# Shaping a minibinder for ParM

The target is the chromosome segregation protein ParM, from Enterobacterales.

Target sequence: MENTTQHRNSSLQQDVLYVLLKIRARNRNPIPFTAIFTILNKGRSREIERPNLRISCRTLVERRLLLKYRDQRTLTVAYTLSDTGKELAETIRKGREEE

Starting binder: LRIEVRDMPENEQEDYEEQAARLRRALGLRPGFGEGDEPPVLVEPIYDLSGEEILNYQARAPSGRLLAAHVPADASAEDKLEARRRLVEVARAQ

Co-folded model of the target and the binder:
Amino acid sequence: MENTTQHRNSSLQQDVLYVLLKIRARNRNPIPFTAIFTILNKGRSREIERPNLRISCRTLVERRLLLKYRDQRTLTVAYTLSDTGKELAETIRKGREEE
Amino acid sequence: LRIEVRDMPENEQEDYEEQAARLRRALGLRPGFGEGDEPPVLVEPIYDLSGEEILNYQARAPSGRLLAAHVPADASAEDKLEARRRLVEVARAQ
Repeated sequence: MENTTQHRNSSLQQDVLYVLLKIRARNRNPIPFTAIFTILNKGRSREIERPNLRISCRTLVERRLLLKYRDQRTLTVAYTLSDTGKELAETIRKGREEE
Repeated sequence: LRIEVRDMPENEQEDYEEQAARLRRALGLRPGFGEGDEPPVLVEPIYDLSGEEILNYQARAPSGRLLAAHVPADASAEDKLEARRRLVEVARAQ
């Protein structure tokens, strides 16, 4: 059984990176988890479950592809792409556009 | 030096439980082991919305409430200890 390194990203993880890259063009602020959830569920026939998205976001933070923010007033969480995450998201975007 | 202990939003409770379970598993502890004593404090370095790095201390009270306290990541060791101590004090009262 082959274990590749951090280069394996699940479909959901790739979608998170892609969505954050697309939003970044108009909004550089950290994007709340609930907003990411809402955006990713638009147009899907199968809803993403919140625990799965939460795990995906945590994994991306652990791999330093996302930065995690907390609004100290409400304690809600939000995310941005790290520099490395931005580079990976660009690669994903390029691959999707060349198909 | 103002340390506030506050309830975490409900959607953060599942994330805390996963992290606590991962820590217990890493330490070789069974679920529920040690929960009659001081609650374990999880520490998560994160950012506030202004971009400042902060430490997010979390502990679950006996009531089941998930509580948090925050300090700047570059706070003094004394302030970090006080934040953890205050969190445990409030959590033990819940």

Nothing here was measured at the bench: every structure and every effect on binding is a model's prediction.

## The first strand and its surroundings

For binding, is changing the binder's tyrosine 47 to tryptophan and leucine 49 to phenylalanine an upgrade or a downgrade?

Prediction: A downgrade. Tyr47, on the first strand, pairs its backbone with target Lys68 and Arg70 and rests against Leu67 and Tyr69. Binder Leu49, in the next loop, meets target Asp71. Larger rings may fit poorly here, but the variant cannot be placed reliably.

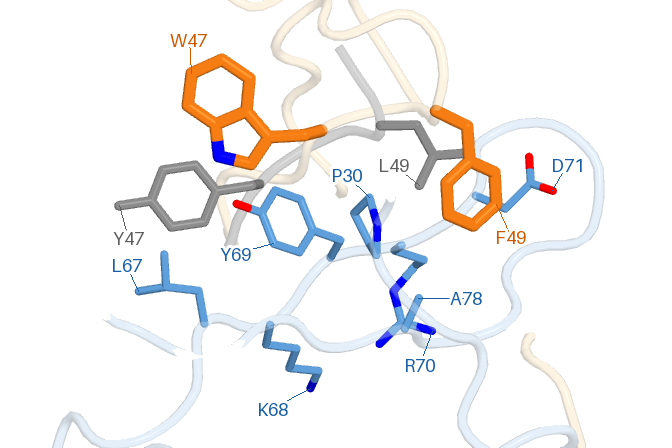
Tyrosine 47 to tryptophan and leucine 49 to phenylalanine (old side chains gray, new orange), with target Leu67, Tyr69 and Asp71 in blue. The close-ups each come from a single predicted structure, whose polar contacts are dashed; the description keeps to bonds found in a majority of the models.

True or false: with tyrosine 47 to valine and isoleucine 54 to threonine, the binder falls behind the working design, still the starting sequence.

Prediction: True, it binds less well. The ring at 47 is gone, and second-strand Ile54, which lay against target Gln72, becomes smaller and polar. Less surface may be buried, though the new arrangement is uncertain.

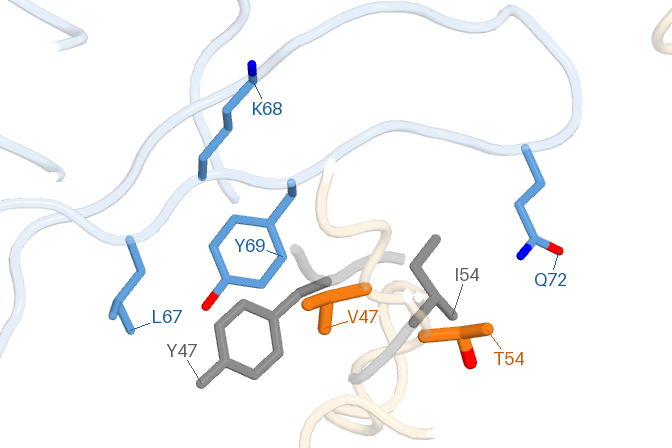
Tyrosine 47 to valine and isoleucine 54 to threonine, near target Tyr69 and Gln72.

Should methionine 8 to leucine, tyrosine 47 to glutamate and histidine 70 to threonine enhance or reduce affinity?

Prediction: They should reduce it. The binder's loop residue Met8 touched target Leu75, while its third-strand His70 only grazed the target. No dependable complex emerges. Losing Tyr47 is the common thread so far, but never the sole change.

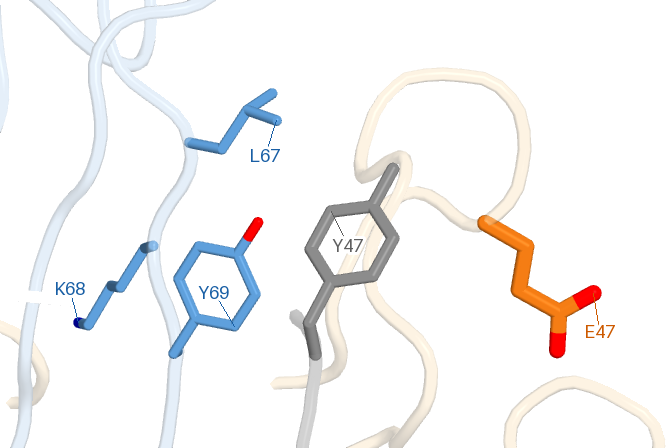
Tyrosine 47 to glutamate, overlaid on the earlier pose beside target Leu67, Lys68 and Tyr69.

If glutamate 44 to aspartate were the only change, would binding stay the same?

Prediction: No, it would decrease. First-strand Glu44 forms salt bridges with target Lys68 and Arg70. Aspartate keeps the charge but is a carbon shorter, so it may lack the reach; its placement is unresolved.

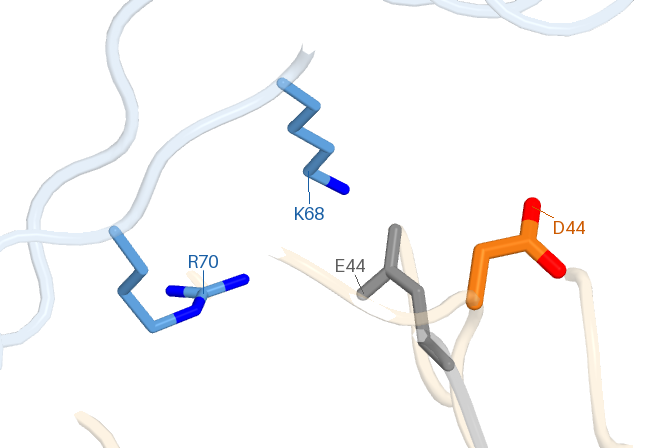
Glutamate 44 to aspartate, with target Lys68 and Arg70.

Does a variant with asparagine 11 to glutamate, isoleucine 46 to glutamate and histidine 70 to threonine at least match the working design?

Prediction: Yes, and far surpasses it, becoming the working design. First-strand Glu46 lies against target Lys68 and Arg70 as isoleucine did, and adds salt bridges to both. Helix position 11 keeps its backbone hydrogen bond to target Arg54, and binder Thr70 meets target Gln72. Charge pairing is a plausible cause, although the changes share the credit.

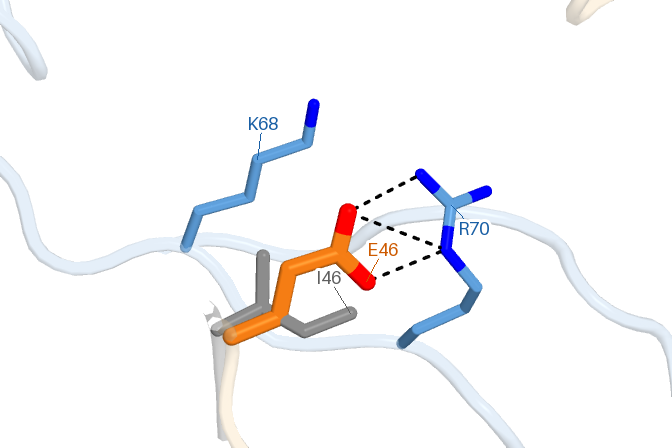
Isoleucine 46 to glutamate, with target Lys68 and Arg70.

Is aspartate 15 to glutamate, together with glutamate 46 to isoleucine, an upgrade or a downgrade?

Prediction: A large downgrade, with no trustworthy binding geometry. Isoleucine cannot form salt bridges with target Lys68 and Arg70, but lengthening the helix's Asp15 could also disturb its pairing with target Arg58.

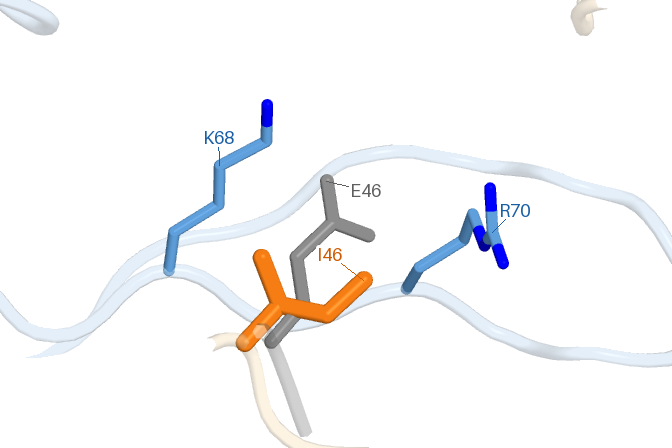
Glutamate 46 to isoleucine, with target Lys68 and Arg70.

## The first helix and the edges of the interface

True or false: methionine 8 to arginine and proline 9 to lysine weaken binding.

Prediction: True. Both loop residues give up their nonpolar contact with target Leu75. Binder Arg8 now sits against target Arg70, where like charges probably repel, and binder Lys9 finds no steady partner.

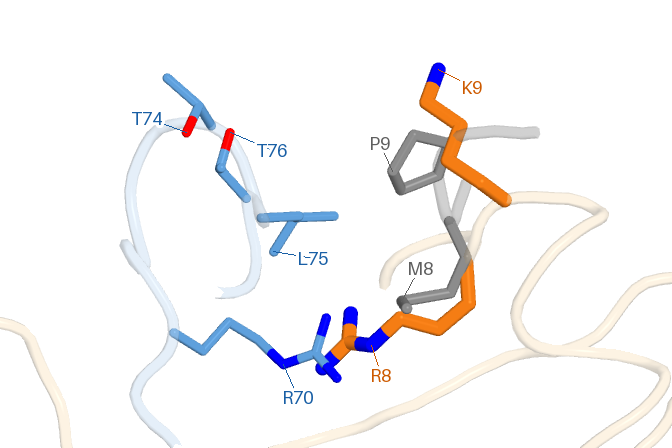
Methionine 8 to arginine and proline 9 to lysine, near target Arg70 and Leu75.

Are arginine 6 to glutamine, tyrosine 47 to glutamate and asparagine 56 to tyrosine expected to enhance or reduce affinity?

Prediction: To reduce it sharply. Loop residue Arg6 hydrogen-bonded to the backbone of target Gln72, binder Tyr47 leaned on target Tyr69, and second-strand Asn56 touched target Arg70. The variant has no reliable placement, and blame cannot be divided.

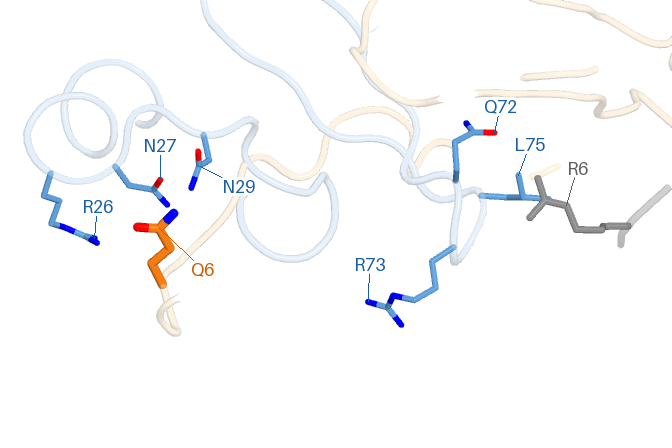
Arginine 6 to glutamine, overlaid on the earlier pose near target Gln72, Arg73 and Leu75.

Would binding stay the same with glutamate 12 to tryptophan, glutamate 14 to tryptophan and arginine 22 to threonine?

Prediction: No, it would fall steeply. Along the helix, Glu12 loses salt bridges to target Arg54 and Arg70, and position 22 loses its bridge to target Glu62. Both tryptophans touch target Arg54, and Trp12 also reaches target Phe33 and Val77, but bulk apparently cannot replace the paired charges.

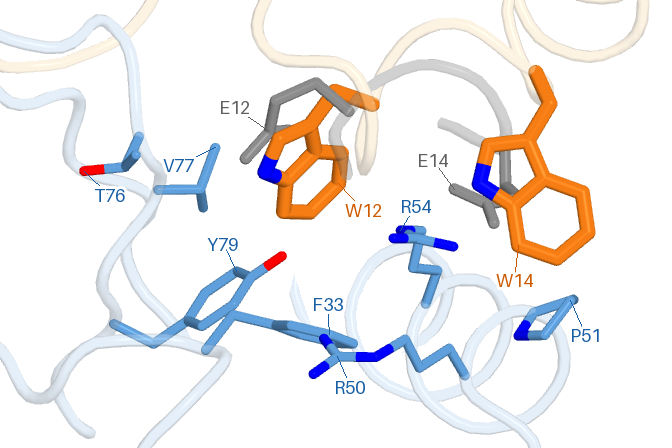
Glutamates 12 and 14 to tryptophan, near target Phe33, Arg54 and Val77.

With the working design as the bar, does glycine 51 to tyrosine clear it?

Prediction: No, it falls far short. Second-strand Gly51 only brushes target Tyr69, so contacts explain little, and the variant's position is uncertain. The site may need glycine's small size or unusual backbone angles.

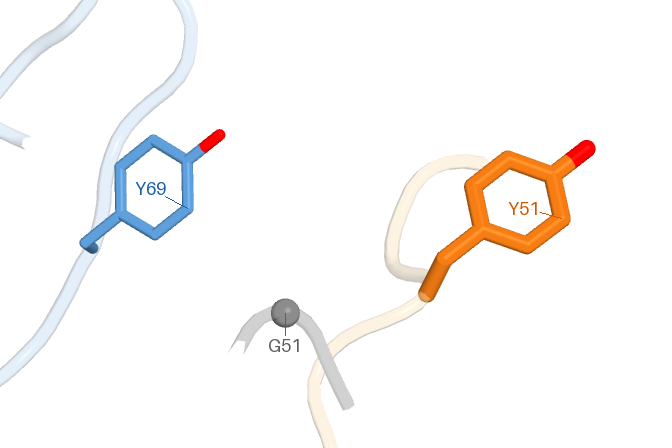
Glycine 51 to tyrosine, overlaid on the earlier pose beside target Tyr69.

Is glutamate 14 to arginine, with arginine 22 to methionine, an upgrade or a downgrade?

Prediction: Neither; a sideways move, and the working design stays. Position 14 had little contact to lose. Met22 gives up the salt bridge to target Glu62, while binder Asp15 switches from target Arg58 to Arg54. The helix may compensate by shifting.

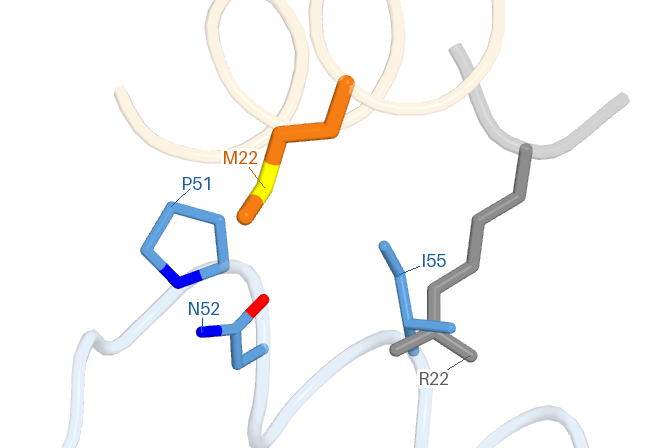
Arginine 22 to methionine, with the old binder overlaid on the new pose near target Pro51, Asn52 and Ile55.

True or false: with glutamate 18 to phenylalanine, the binder no longer binds as well.

Prediction: False; it binds better, and the change is kept. Glu18, on the helix, touched target Ile55; the ring touches both Ile55 and Arg58. An aromatic face probably suits the nonpolar isoleucine and the arginine's flat, charged tip.

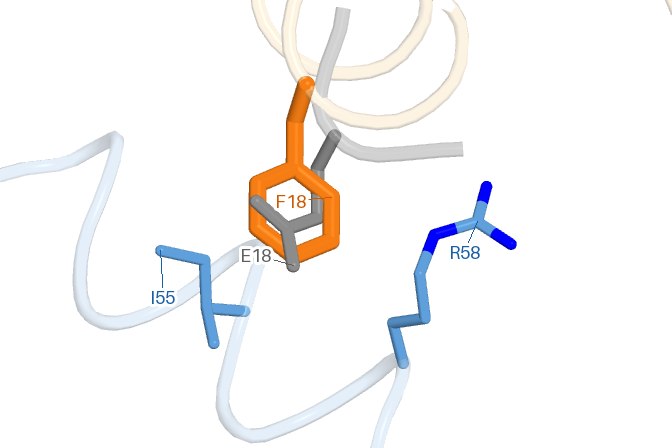
Glutamate 18 to phenylalanine, with target Ile55 and Arg58.

## Across the helix and the strands

Should glutamine 19 to leucine and glutamate 46 to aspartate enhance or reduce affinity?

Prediction: Neither, so the working design stands. On the helix, Leu19 loses a hydrogen bond to target Arg58 but stays against it. Binder Asp46 still bridges target Lys68 and Arg70, suggesting that charge matters more than length here.

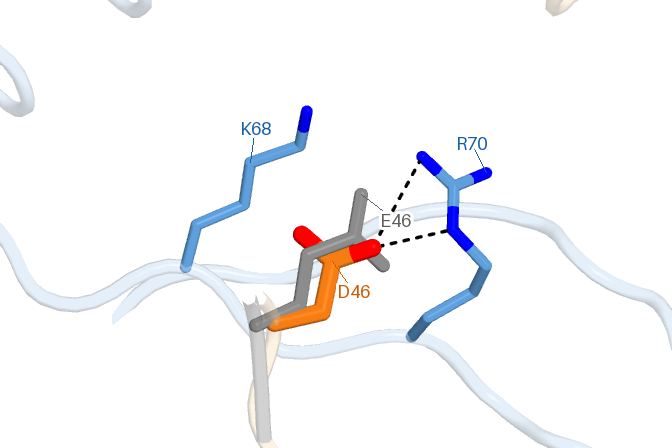
Glutamate 46 to aspartate, with target Lys68 and Arg70.

If leucine 49 to valine were the only difference, would binding hold steady?

Prediction: No, it would drop greatly. Leu49 spans target Pro30 and Asp71. Valine keeps Asp71 and gains a backbone hydrogen bond with target Arg70, but misses Pro30, so leucine's reach seems important.

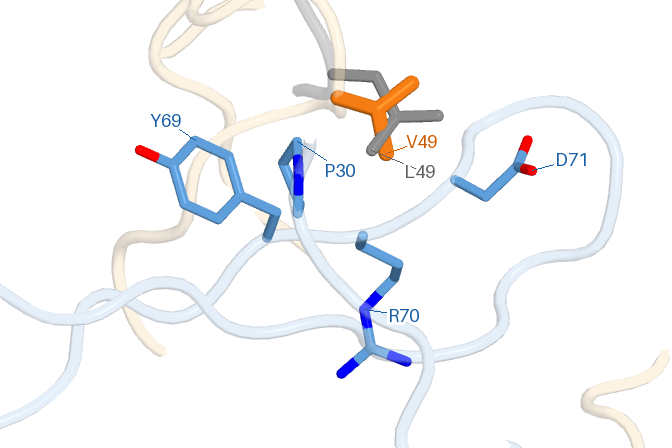
Leucine 49 to valine, near target Pro30, Arg70 and Asp71.

Is a variant with glutamine 19 to lysine and threonine 70 to histidine at least as good as the working design?

Prediction: Yes, it is better, and both changes carry forward. Lys19 stays against target Arg58 but loses the hydrogen bond and approaches the like-charged target Lys68. Binder His70 hardly reaches the target, while Met8 gains contact with target Arg70. These contacts do not readily explain the gain.

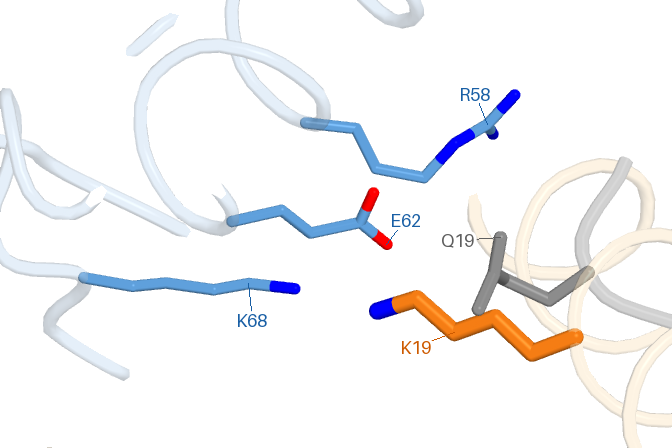
Glutamine 19 to lysine, near target Arg58, Glu62 and Lys68.

Is asparagine 56 to glutamate, with histidine 70 to lysine, an upgrade or a downgrade?

Prediction: A large downgrade. Both original residues only skim the target around its Arg70, and the variant cannot be confidently positioned. New charges might disturb the binder's own strands, but the contacts leave the cause open.

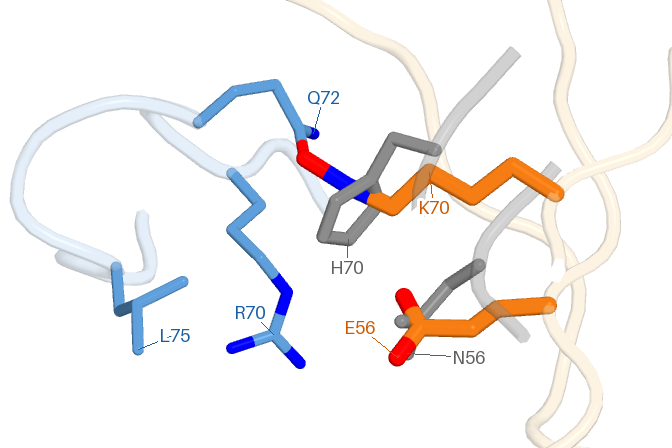
Asparagine 56 to glutamate and histidine 70 to lysine, near target Arg70, Gln72 and Leu75.

True or false: aspartate 15 to glutamine, phenylalanine 18 to glutamate and leucine 49 to asparagine weaken binding.

Prediction: True, by a wide margin. They remove an acid and a ring that met target Arg58, and the leucine that met target Pro30 and Asp71. Each loss could contribute; the resulting complex is uncertain.

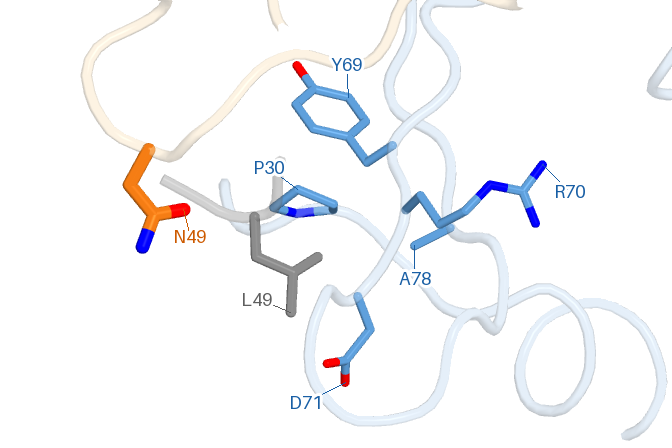
Leucine 49 to asparagine, overlaid on the earlier pose near target Pro30 and Asp71.

Are arginine 22 to histidine, glutamate 46 to tyrosine and histidine 70 to methionine expected to enhance or reduce affinity?

Prediction: To reduce it greatly. His22 loses target Glu62, and Tyr46 touches target Lys68 and Arg70 without pairing their charges. Binder Glu44 takes over those bridges and Met70 meets target Leu75, apparently without making up the loss.

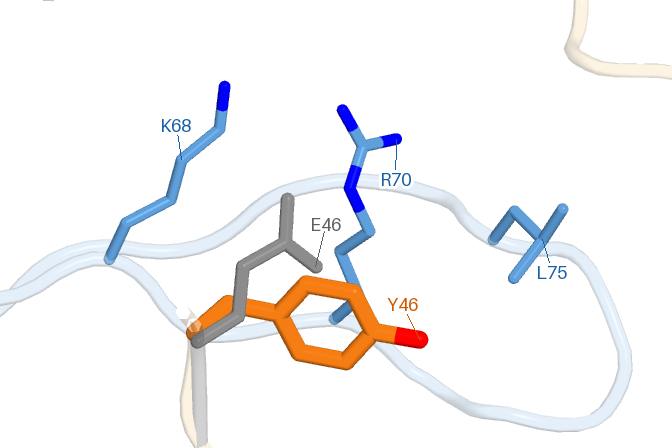
Glutamate 46 to tyrosine, near target Lys68, Arg70 and Leu75.

## The whole interface

The best design carries asparagine 11 to glutamate, glutamate 18 to phenylalanine, glutamine 19 to lysine and isoleucine 46 to glutamate, with histidine restored at 70. Its interface is confidently modelled, and it is predicted to bind far better than the start.

Final binder: LRIEVRDMPEEEQEDYEFKAARLRRALGLRPGFGEGDEPPVLVEPEYDLSGEEILNYQARAPSGRLLAAHVPADASAEDKLEARRRLVEVARAQ

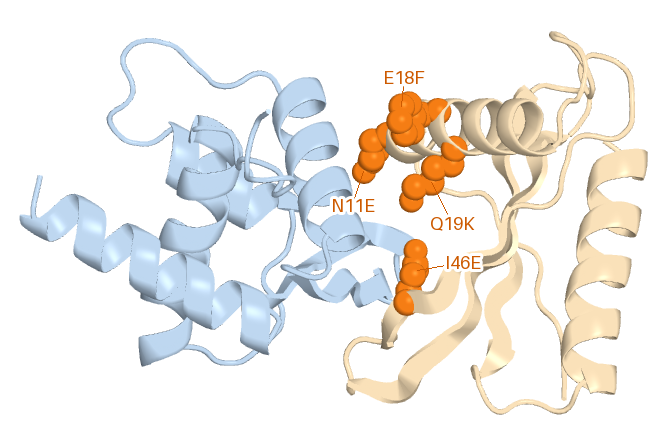
The final complex, target pale blue and binder pale orange, with side chains that differ from the start as orange spheres.

The predictions favor acids facing the target's basic residues: binder Glu46 at Lys68 and Arg70, Glu12 at Arg70, and Asp15 at Arg58. They also favor keeping Tyr47 along the target's strand, and Arg6, Met8 and Pro9 around target Leu75, though all this evidence comes from combined changes.

Single changes support an aromatic ring at binder position 18, leucine over valine at 49, glycine over tyrosine at 51 and, in the starting design, glutamate over aspartate at 44. The predictions discourage trading salt bridges for bulk, shortening the side chain that reaches target Pro30, and putting positive charges in the loop beside target Arg70 and Leu75.